# Fitting a helical minibinder to a Fido domain

A tyrosine stands out on this face of the target, a Fido domain-containing protein from Candidatus Uhrbacteria, offering both a ring to pack against and a hydroxyl for hydrogen bonding.

The target sequence: MSNLWYPNFEELNEWVEFLQKDVVGTIFLPPNLNQTWITCMLRCFQLTAIHPDGQDLFQTAARLFYKIVKNHVLVDGNKRSAVICTFYFFIENHQYLLIPPEEMYLLAIEIASSPGSEFMDVMIQNLSEVFQKNTKFSL

The starting 68-residue minibinder: MRRRRRRRRRRRRRRLEYLVELAKDVARVEEPLEEARGDPEKYERVREKFAENKDENRERQEEFVESI

Predicted complex (target, then binder):
């Protein structure tokens, strides 16, 4: 078990409520899908947390990002959800990921277009390195 | 005590607001990119448009983070 922060239901729900004060936020996540989104994302965080190499912040974040995109856990919005959950994971683990959201979305497209699981480990390693080069420690 | 608790709540609110702004940015870029899927020339034009603003967007992101 890593010492990394992982969200609970209440934390994700609070962010969803903030998001949905804005019309653009309701486009990101329609309110009728809130519970489904929260439970799906919690599942992804939980599966990532139990992974054997889960002590490395950057490897764990890269695995989370990859798995949300590749596992098609949602009917719609896996790529944008992967982006936001990864930013959330970093900021709550005392790092600011300084990759623009549009570049993160492009990374998600590359993952979604990639061959199946044969290249998973290489892609996760590459993502980890990209993340590590583009973070600043939060005090 | 009240100053420390209020400061902690304000920082948490700013982190949540930052994540909301990121979500709105992602939503803004998703539709053009997904509409261009299957059209390599259009997709590349959309990518190039985002690349033109990359440094400015990173600076904006850094400023927001520093305000937290």
């Amino acid at each position: 078990m890593s010492n990394l922060w992982y969200p609970n239901f209440e934390e994700l729900n609070e962010w969803v409520e903030f998001l949905q004060k804005d019309v653009v936020g309701t486009i990101f996540l329609p309110p009728n899908l809130n519970q489904t989104w929260i439970t799906c994302m919690l599942r992804c965080f939980q599966l990532t947390a139990i992974h054997p190499d889960g002590q490395d912040l950057f490897q764990t974040a890269a695995r989370l990002f990859y798995k949300i995109v590749k596992n098609h856990v949602l009917v719609d919005g896996n790529k944008r959800s992967a982006v936001i959950c990864t930013f959330y994971f970093f900021i709550e683990n005392h790092q600011y990921l300084l990759i623009p959201p549009e570049e993160m979305y492009l990374l998600a497209i590359e993952i979604a277009s990639s061959p199946g699981s044969e290249f998973m480990d290489v892609m996760i390693q590459n993502l980890s390195e990209v993340f590590q080069k583009n973070t600043k420690f939060s005090l | 005590m009240r100053r420390r608790r209020r400061r902690r709540r304000r920082r948490r609110r700013r982190r949540l607001e930052y994540l909301v702004e990121l979500a709105k940015d992602v939503a803004r870029v998703e539709e053009p990119l997904e509409e261009a899927r299957g059209d390599p020339e259009k997709y590349e034009r959309v990518r190039e448009k985002f690349a033109e603003n990359k440094d400015e967007n990173r600076e904006r992101q850094e400023e927001f983070v520093e305000s937290i």

That tyrosine is Y105. The binder's first helix runs from the target's W15 and F18, past F87, to R80 and Y105, while its second helix follows the target's Y96 to P100. All structures and binding effects here come from prediction, not measurement. Each trial mutates the reference, the best design so far.

## Trial 1: V26F

The verdict on V26F is reduced predicted binding. The binder's V26 sits among the target's R80, V83, P101 and Y105. Phenylalanine keeps those partners, but nearby the binder's D25 leaves P101 and its V29 leaves Y105, suggesting that the ring props the helix away. The starting design remains the reference.

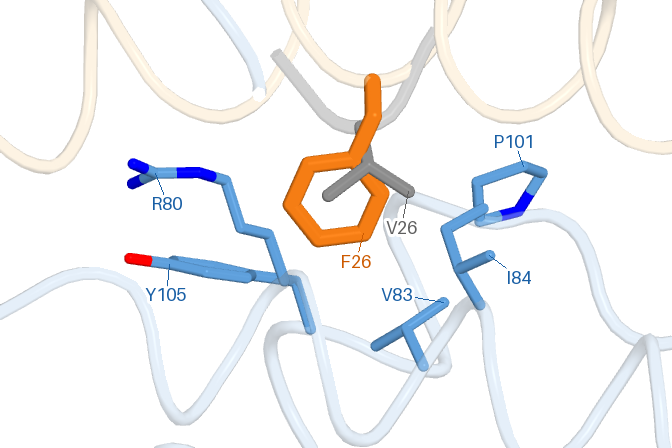
V26F among the target's R80, V83, P101 and Y105, with the old side chain gray, the new one orange and target residues blue. Only one of the repeated predictions is pictured each time, with dashes for its possible hydrogen bonds; the discussion ignores those that don't recur across predictions.

## Trial 2: E34S

In the prediction, E34S appears to be neutral. The glutamate, late in the first helix, forms a salt bridge with the target's K79 and a hydrogen bond to Y105, whereas serine only grazes Y105. Those polar links seem dispensable, but the mutation is not kept.

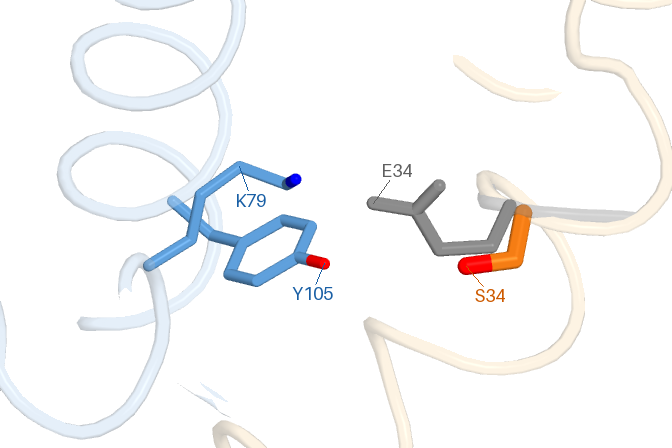
E34S beside the target's K79 and Y105.

## Trial 3: L16R

Computed binding for L16R is essentially unaltered. Leucine lies against the target's E14, W15 and F18. Arginine keeps F18, gives up W15 and pairs with E14, while the binder's R15 loses its salt bridge to the target's E92. Gains and losses may cancel, and the reference stands.

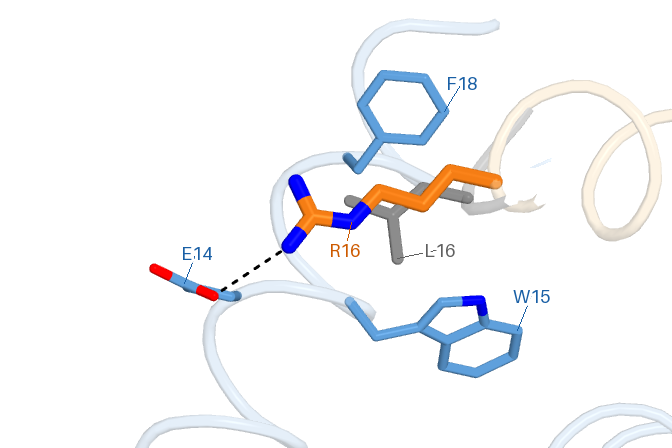
L16R against the target's E14, W15 and F18.

## Trial 4: R12K, D25N and V29M

The verdict on R12K, D25N and V29M is improved predicted binding. Lysine preserves the salt bridge to the target's E14. Asparagine touches the target's P101 more lightly than aspartate does, but removes a negative charge near E102. Methionine keeps valine's contacts with the target's E102 and Y105 and reaches L106 too.

On the second helix, R60 now pairs with the target's E102, and Q61 settles against its I99 and P100, although the binder's L33 and E34 give up some contacts. Longer reach and less repulsion are both plausible causes, and they cannot be separated here. All three mutations enter the reference.

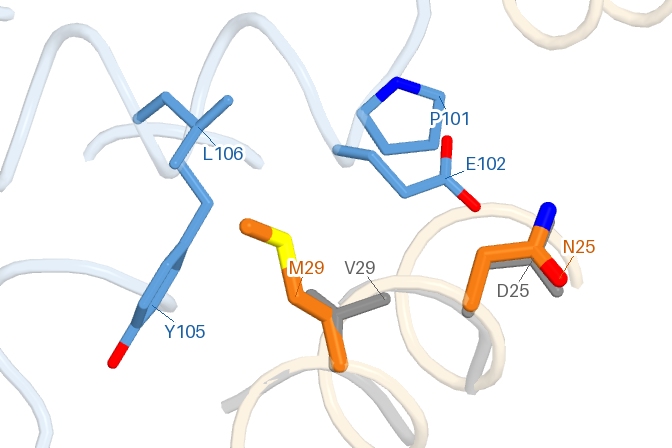
V29M and D25N near the target's P101, E102, Y105 and L106.

## Trial 5: V20E, V26P and R58A

As modelled, V20E, V26P and R58A appear to compromise binding severely. In the reference, V20 rests on the target's W15, F18 and L19, and V26 lies between its R80 and Y105. The binder's R58 touches the target's P100, pairs with E103 and hydrogen-bonds to N134. The variant cannot be placed reliably, so its contacts are unknown. A proline within a helix, a charge on a hydrophobic patch and a deleted salt bridge could each hurt. None is kept.

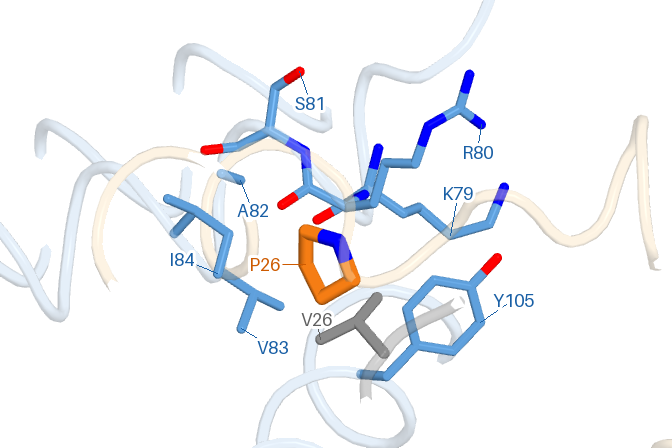
V26P, laid onto the reference pose, near the target's R80, V83, I84 and Y105.

## Trial 6: V20A

Computed binding for V20A is about the same. Alanine loses the target's W15 but still meets F18 and L19, and the binder's A27 picks up the target's F28. A smaller nonpolar group apparently suffices, though the reference keeps valine.

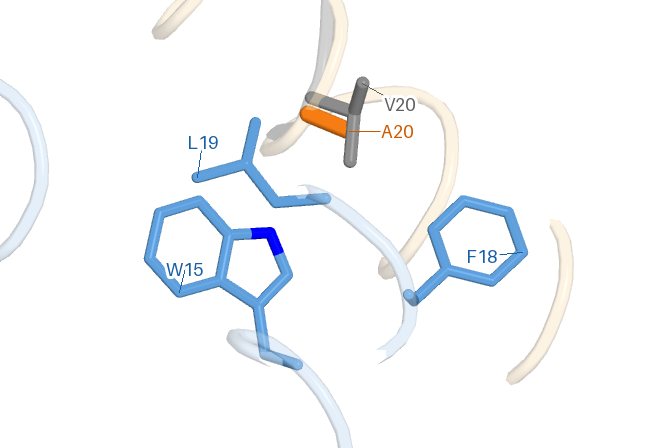
V20A facing the target's W15, F18 and L19.

## Trial 7: L22A, E62P and V65T

The verdict on L22A, E62P and V65T is reduced predicted binding. Leucine spans the target's F87 and P101, but alanine reaches only P101. On the second helix, proline loses glutamate's faint contact with the target's L98, and threonine loses valine's hold on Y96 and L98. The binder also shifts. Thinner packing or a distorted helix could be responsible, and the set is dropped.

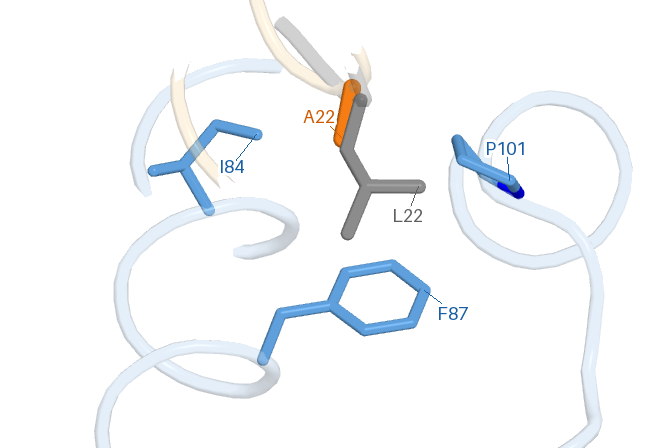
L22A near the target's I84, F87 and P101.

## Trial 8: V65I

In the prediction, V65I appears to compromise binding. Valine, near the binder's C-terminus, meets the target's Y96 and L98, while isoleucine meets only Y96. Distant contacts change too, including loss of the binder's R60 bridge to the target's E102. Even an extra methyl group may alter how the helix sits, so valine stays.

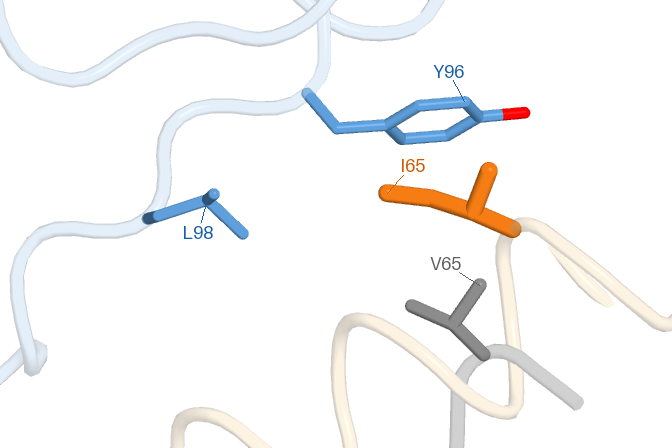
V65I by the target's Y96 and L98, with the old binder laid onto the new pose.

## Trial 9: K24F, N25E and R60K

Computed binding for K24F, N25E and R60K is weaker. Phenylalanine still lies against the target's D22 and V24 but cannot reproduce lysine's salt bridge to D22. Glutamate meets the target's P101 more fully than asparagine does, yet brings a like charge close to E102, and K60 loses arginine's bridge to that same residue. Poorer charge matching is a likely explanation, and the reference holds.

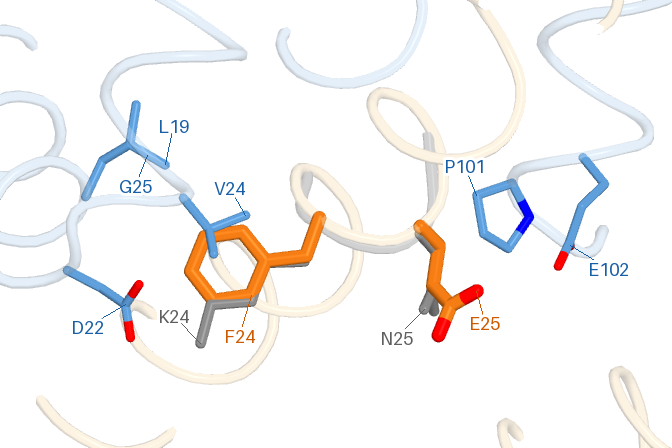
K24F and N25E with the target's D22, V24, P101 and E102.

## Trial 10: L22K

The verdict on L22K is reduced predicted binding. Lysine touches the target's F87 and P101 just as leucine does, so the local contacts do not explain it. Presumably a charged amine is costly between these nonpolar rings. Leucine stays.

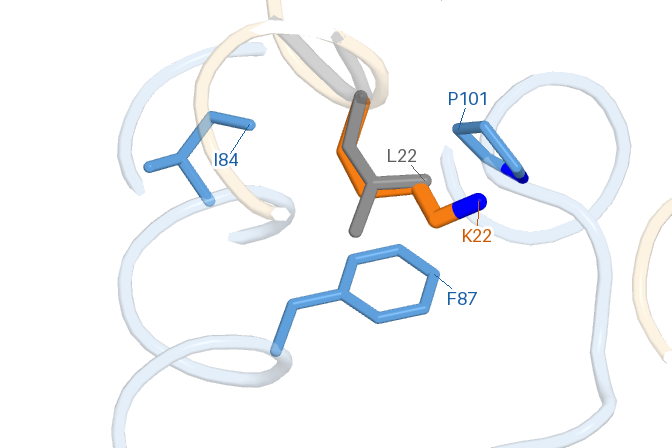
L22K near the target's I84, F87 and P101.

## Trial 11: R15G, Y18R and R58D

As modelled, R15G, Y18R and R58D appear to weaken binding. Glycine forfeits the salt bridge to the target's E92 and only brushes I91, while R18 loses tyrosine's contact with I91. Aspartate abandons arginine's links to the target's P100, E103 and N134, and the binder moves. With losses on both helices, no single mutation can be blamed, and none is retained.

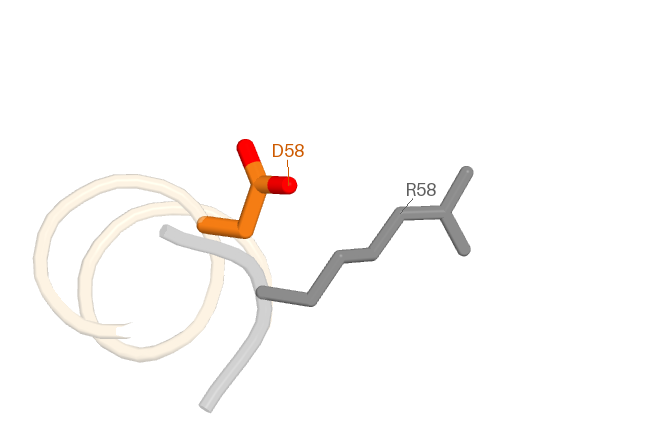
R58D, with the old binder laid onto the new pose and no target residue near enough to draw.

## Trial 12: A27G, Q61R and E62G

Computed binding for A27G, Q61R and E62G is far weaker. The contacts hardly account for this. Arginine keeps glutamine's hydrogen bond to the target's L97 backbone and its packing along L98 to P100, and the glycines lose only glancing contacts with the target's V24 and L98. Glycine may destabilize both helices, or arginine may fit less well than it looks. The set is discarded.

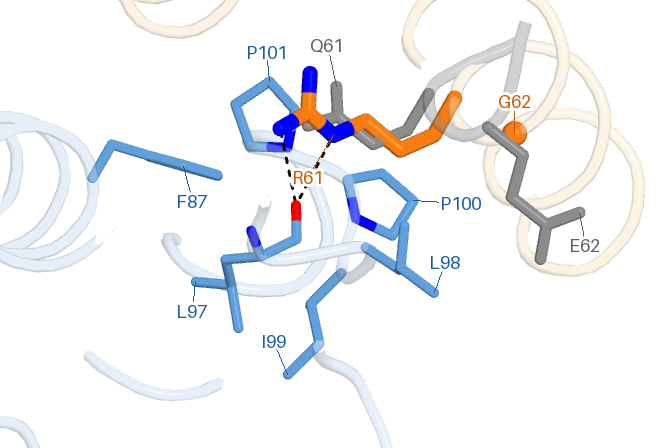
Q61R and E62G along the target's L97, L98, I99 and P100.

## Trial 13: E30D

The verdict on E30D is reduced predicted binding. Both acids form a salt bridge with the target's R80 and a hydrogen bond to Y105. The shorter aspartate, however, no longer packs against R80, and the binder's M29 slips off the target's L106. Length seems to matter even with the charge preserved, and glutamate stays.

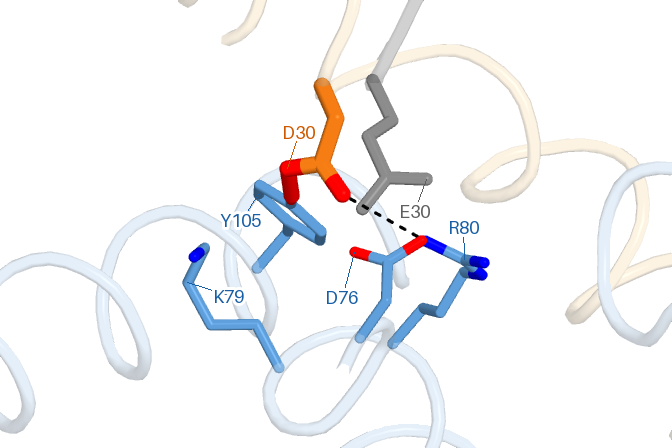
E30D beside the target's K79, R80 and Y105.

## Trial 14: E30L, K54Q and R60N

In the prediction, E30L, K54Q and R60N appear to compromise binding. Leucine rests on the target's Y105 but loses the hydrogen bond and the R80 salt bridge. Glutamine keeps lysine's contact with the target's E103, while asparagine drops the bridge to E102. The lost charge pairs probably contribute, and the reference is unchanged.

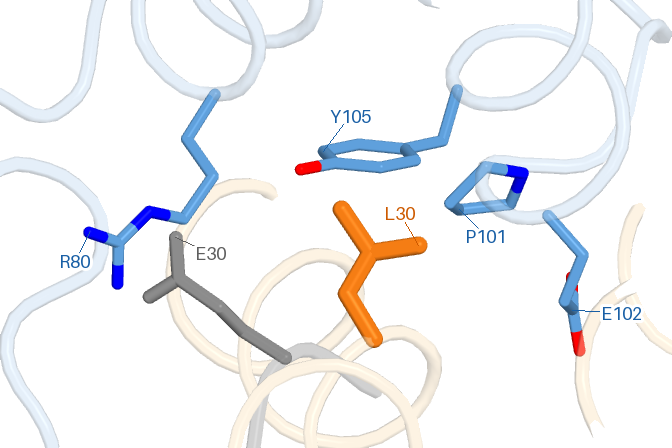
E30L near the target's R80 and Y105, with the old binder laid onto the new pose.

## Trial 15: L16I

Computed binding for L16I is essentially unaltered. Isoleucine keeps the target's E14 and F18 and loses W15. Together with L16R, this suggests that position 16 need not reach the tryptophan. The reference keeps leucine.

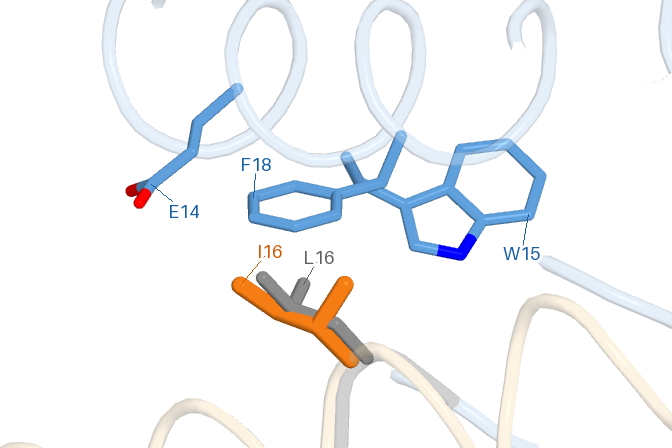
L16I against the target's E14, W15 and F18.

## Trial 16: N25V

The verdict on N25V is improved predicted binding. Asparagine only skims the target's P101 and E102, whereas valine packs against both, with no contact changes elsewhere. A compact nonpolar group probably suits the proline ring without repelling the glutamate. This variant becomes the reference.

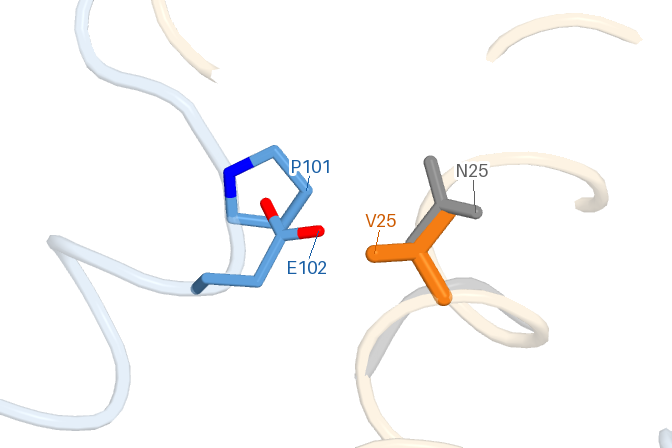
N25V beside the target's P101 and E102.

## Trial 17: E30W, R47F and R58I

As modelled, E30W, R47F and R58I appear to weaken binding greatly. Tryptophan still lies against the target's R80 and Y105, but without glutamate's salt bridge or hydrogen bond. Isoleucine keeps the target's P100 and loses arginine's polar links to E103 and N134. Phenylalanine covers the target's L106 and I109, which R47 scarcely reaches, yet that packing apparently cannot offset the losses. The set is not kept.

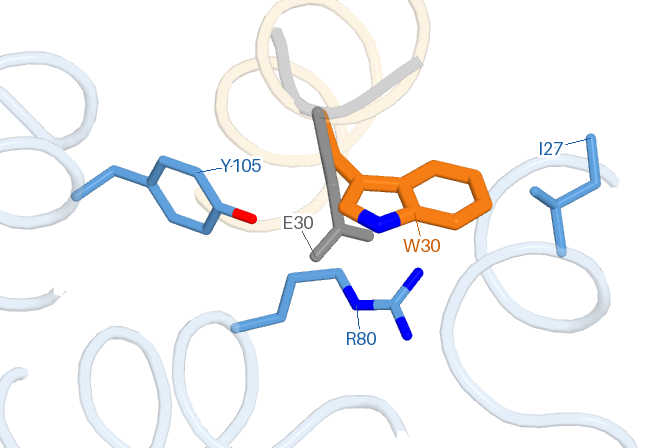
E30W with the target's I27, R80 and Y105.

## The final design

The best design comes from trial 16. It carries R12K, D25V and V29M relative to the start and is predicted to bind better, with a confidently modelled interface.

Its sequence: MRRRRRRRRRRKRRRLEYLVELAKVVARMEEPLEEARGDPEKYERVREKFAENKDENRERQEEFVESI

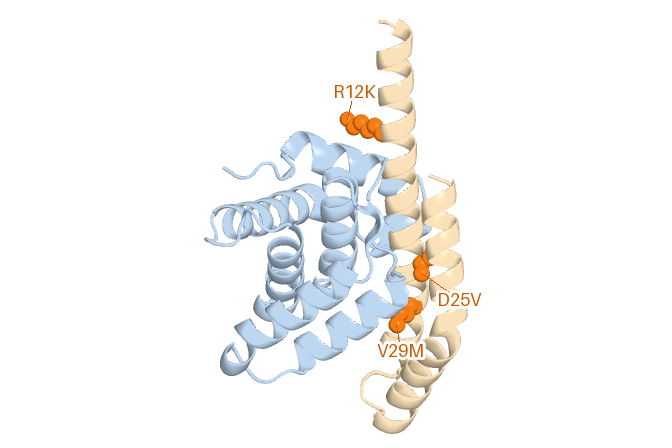
The final complex, with the target pale blue, the binder pale orange and side chains that differ from the start as orange spheres.

## What this target wants

The predictions favor a nonpolar face on the binder's first helix: leucine at 22 against the target's F87 and P101, valine at 25 over P101 and E102, and valine rather than a large ring at 26. Methionine at 29 reaches the target's L106, though its benefit is seen only alongside other mutations. At 30 they favor glutamate, which has the charge and length to engage the target's R80 and Y105.

On the second helix, valine is preferred to isoleucine at 65, against the target's Y96 and L98. Combined mutations suggest, less firmly, keeping the binder's Q61 along the target's backbone, and its R15, K24, R58 and R60 opposite the target's E92, D22, E103 and E102, respectively. Binder positions 16, 20 and 34 tolerate the single mutations tried. The predictions argue against lysine at 22 and, more tentatively, against glycine or proline within the helices and against trading salt bridges for hydrophobic bulk.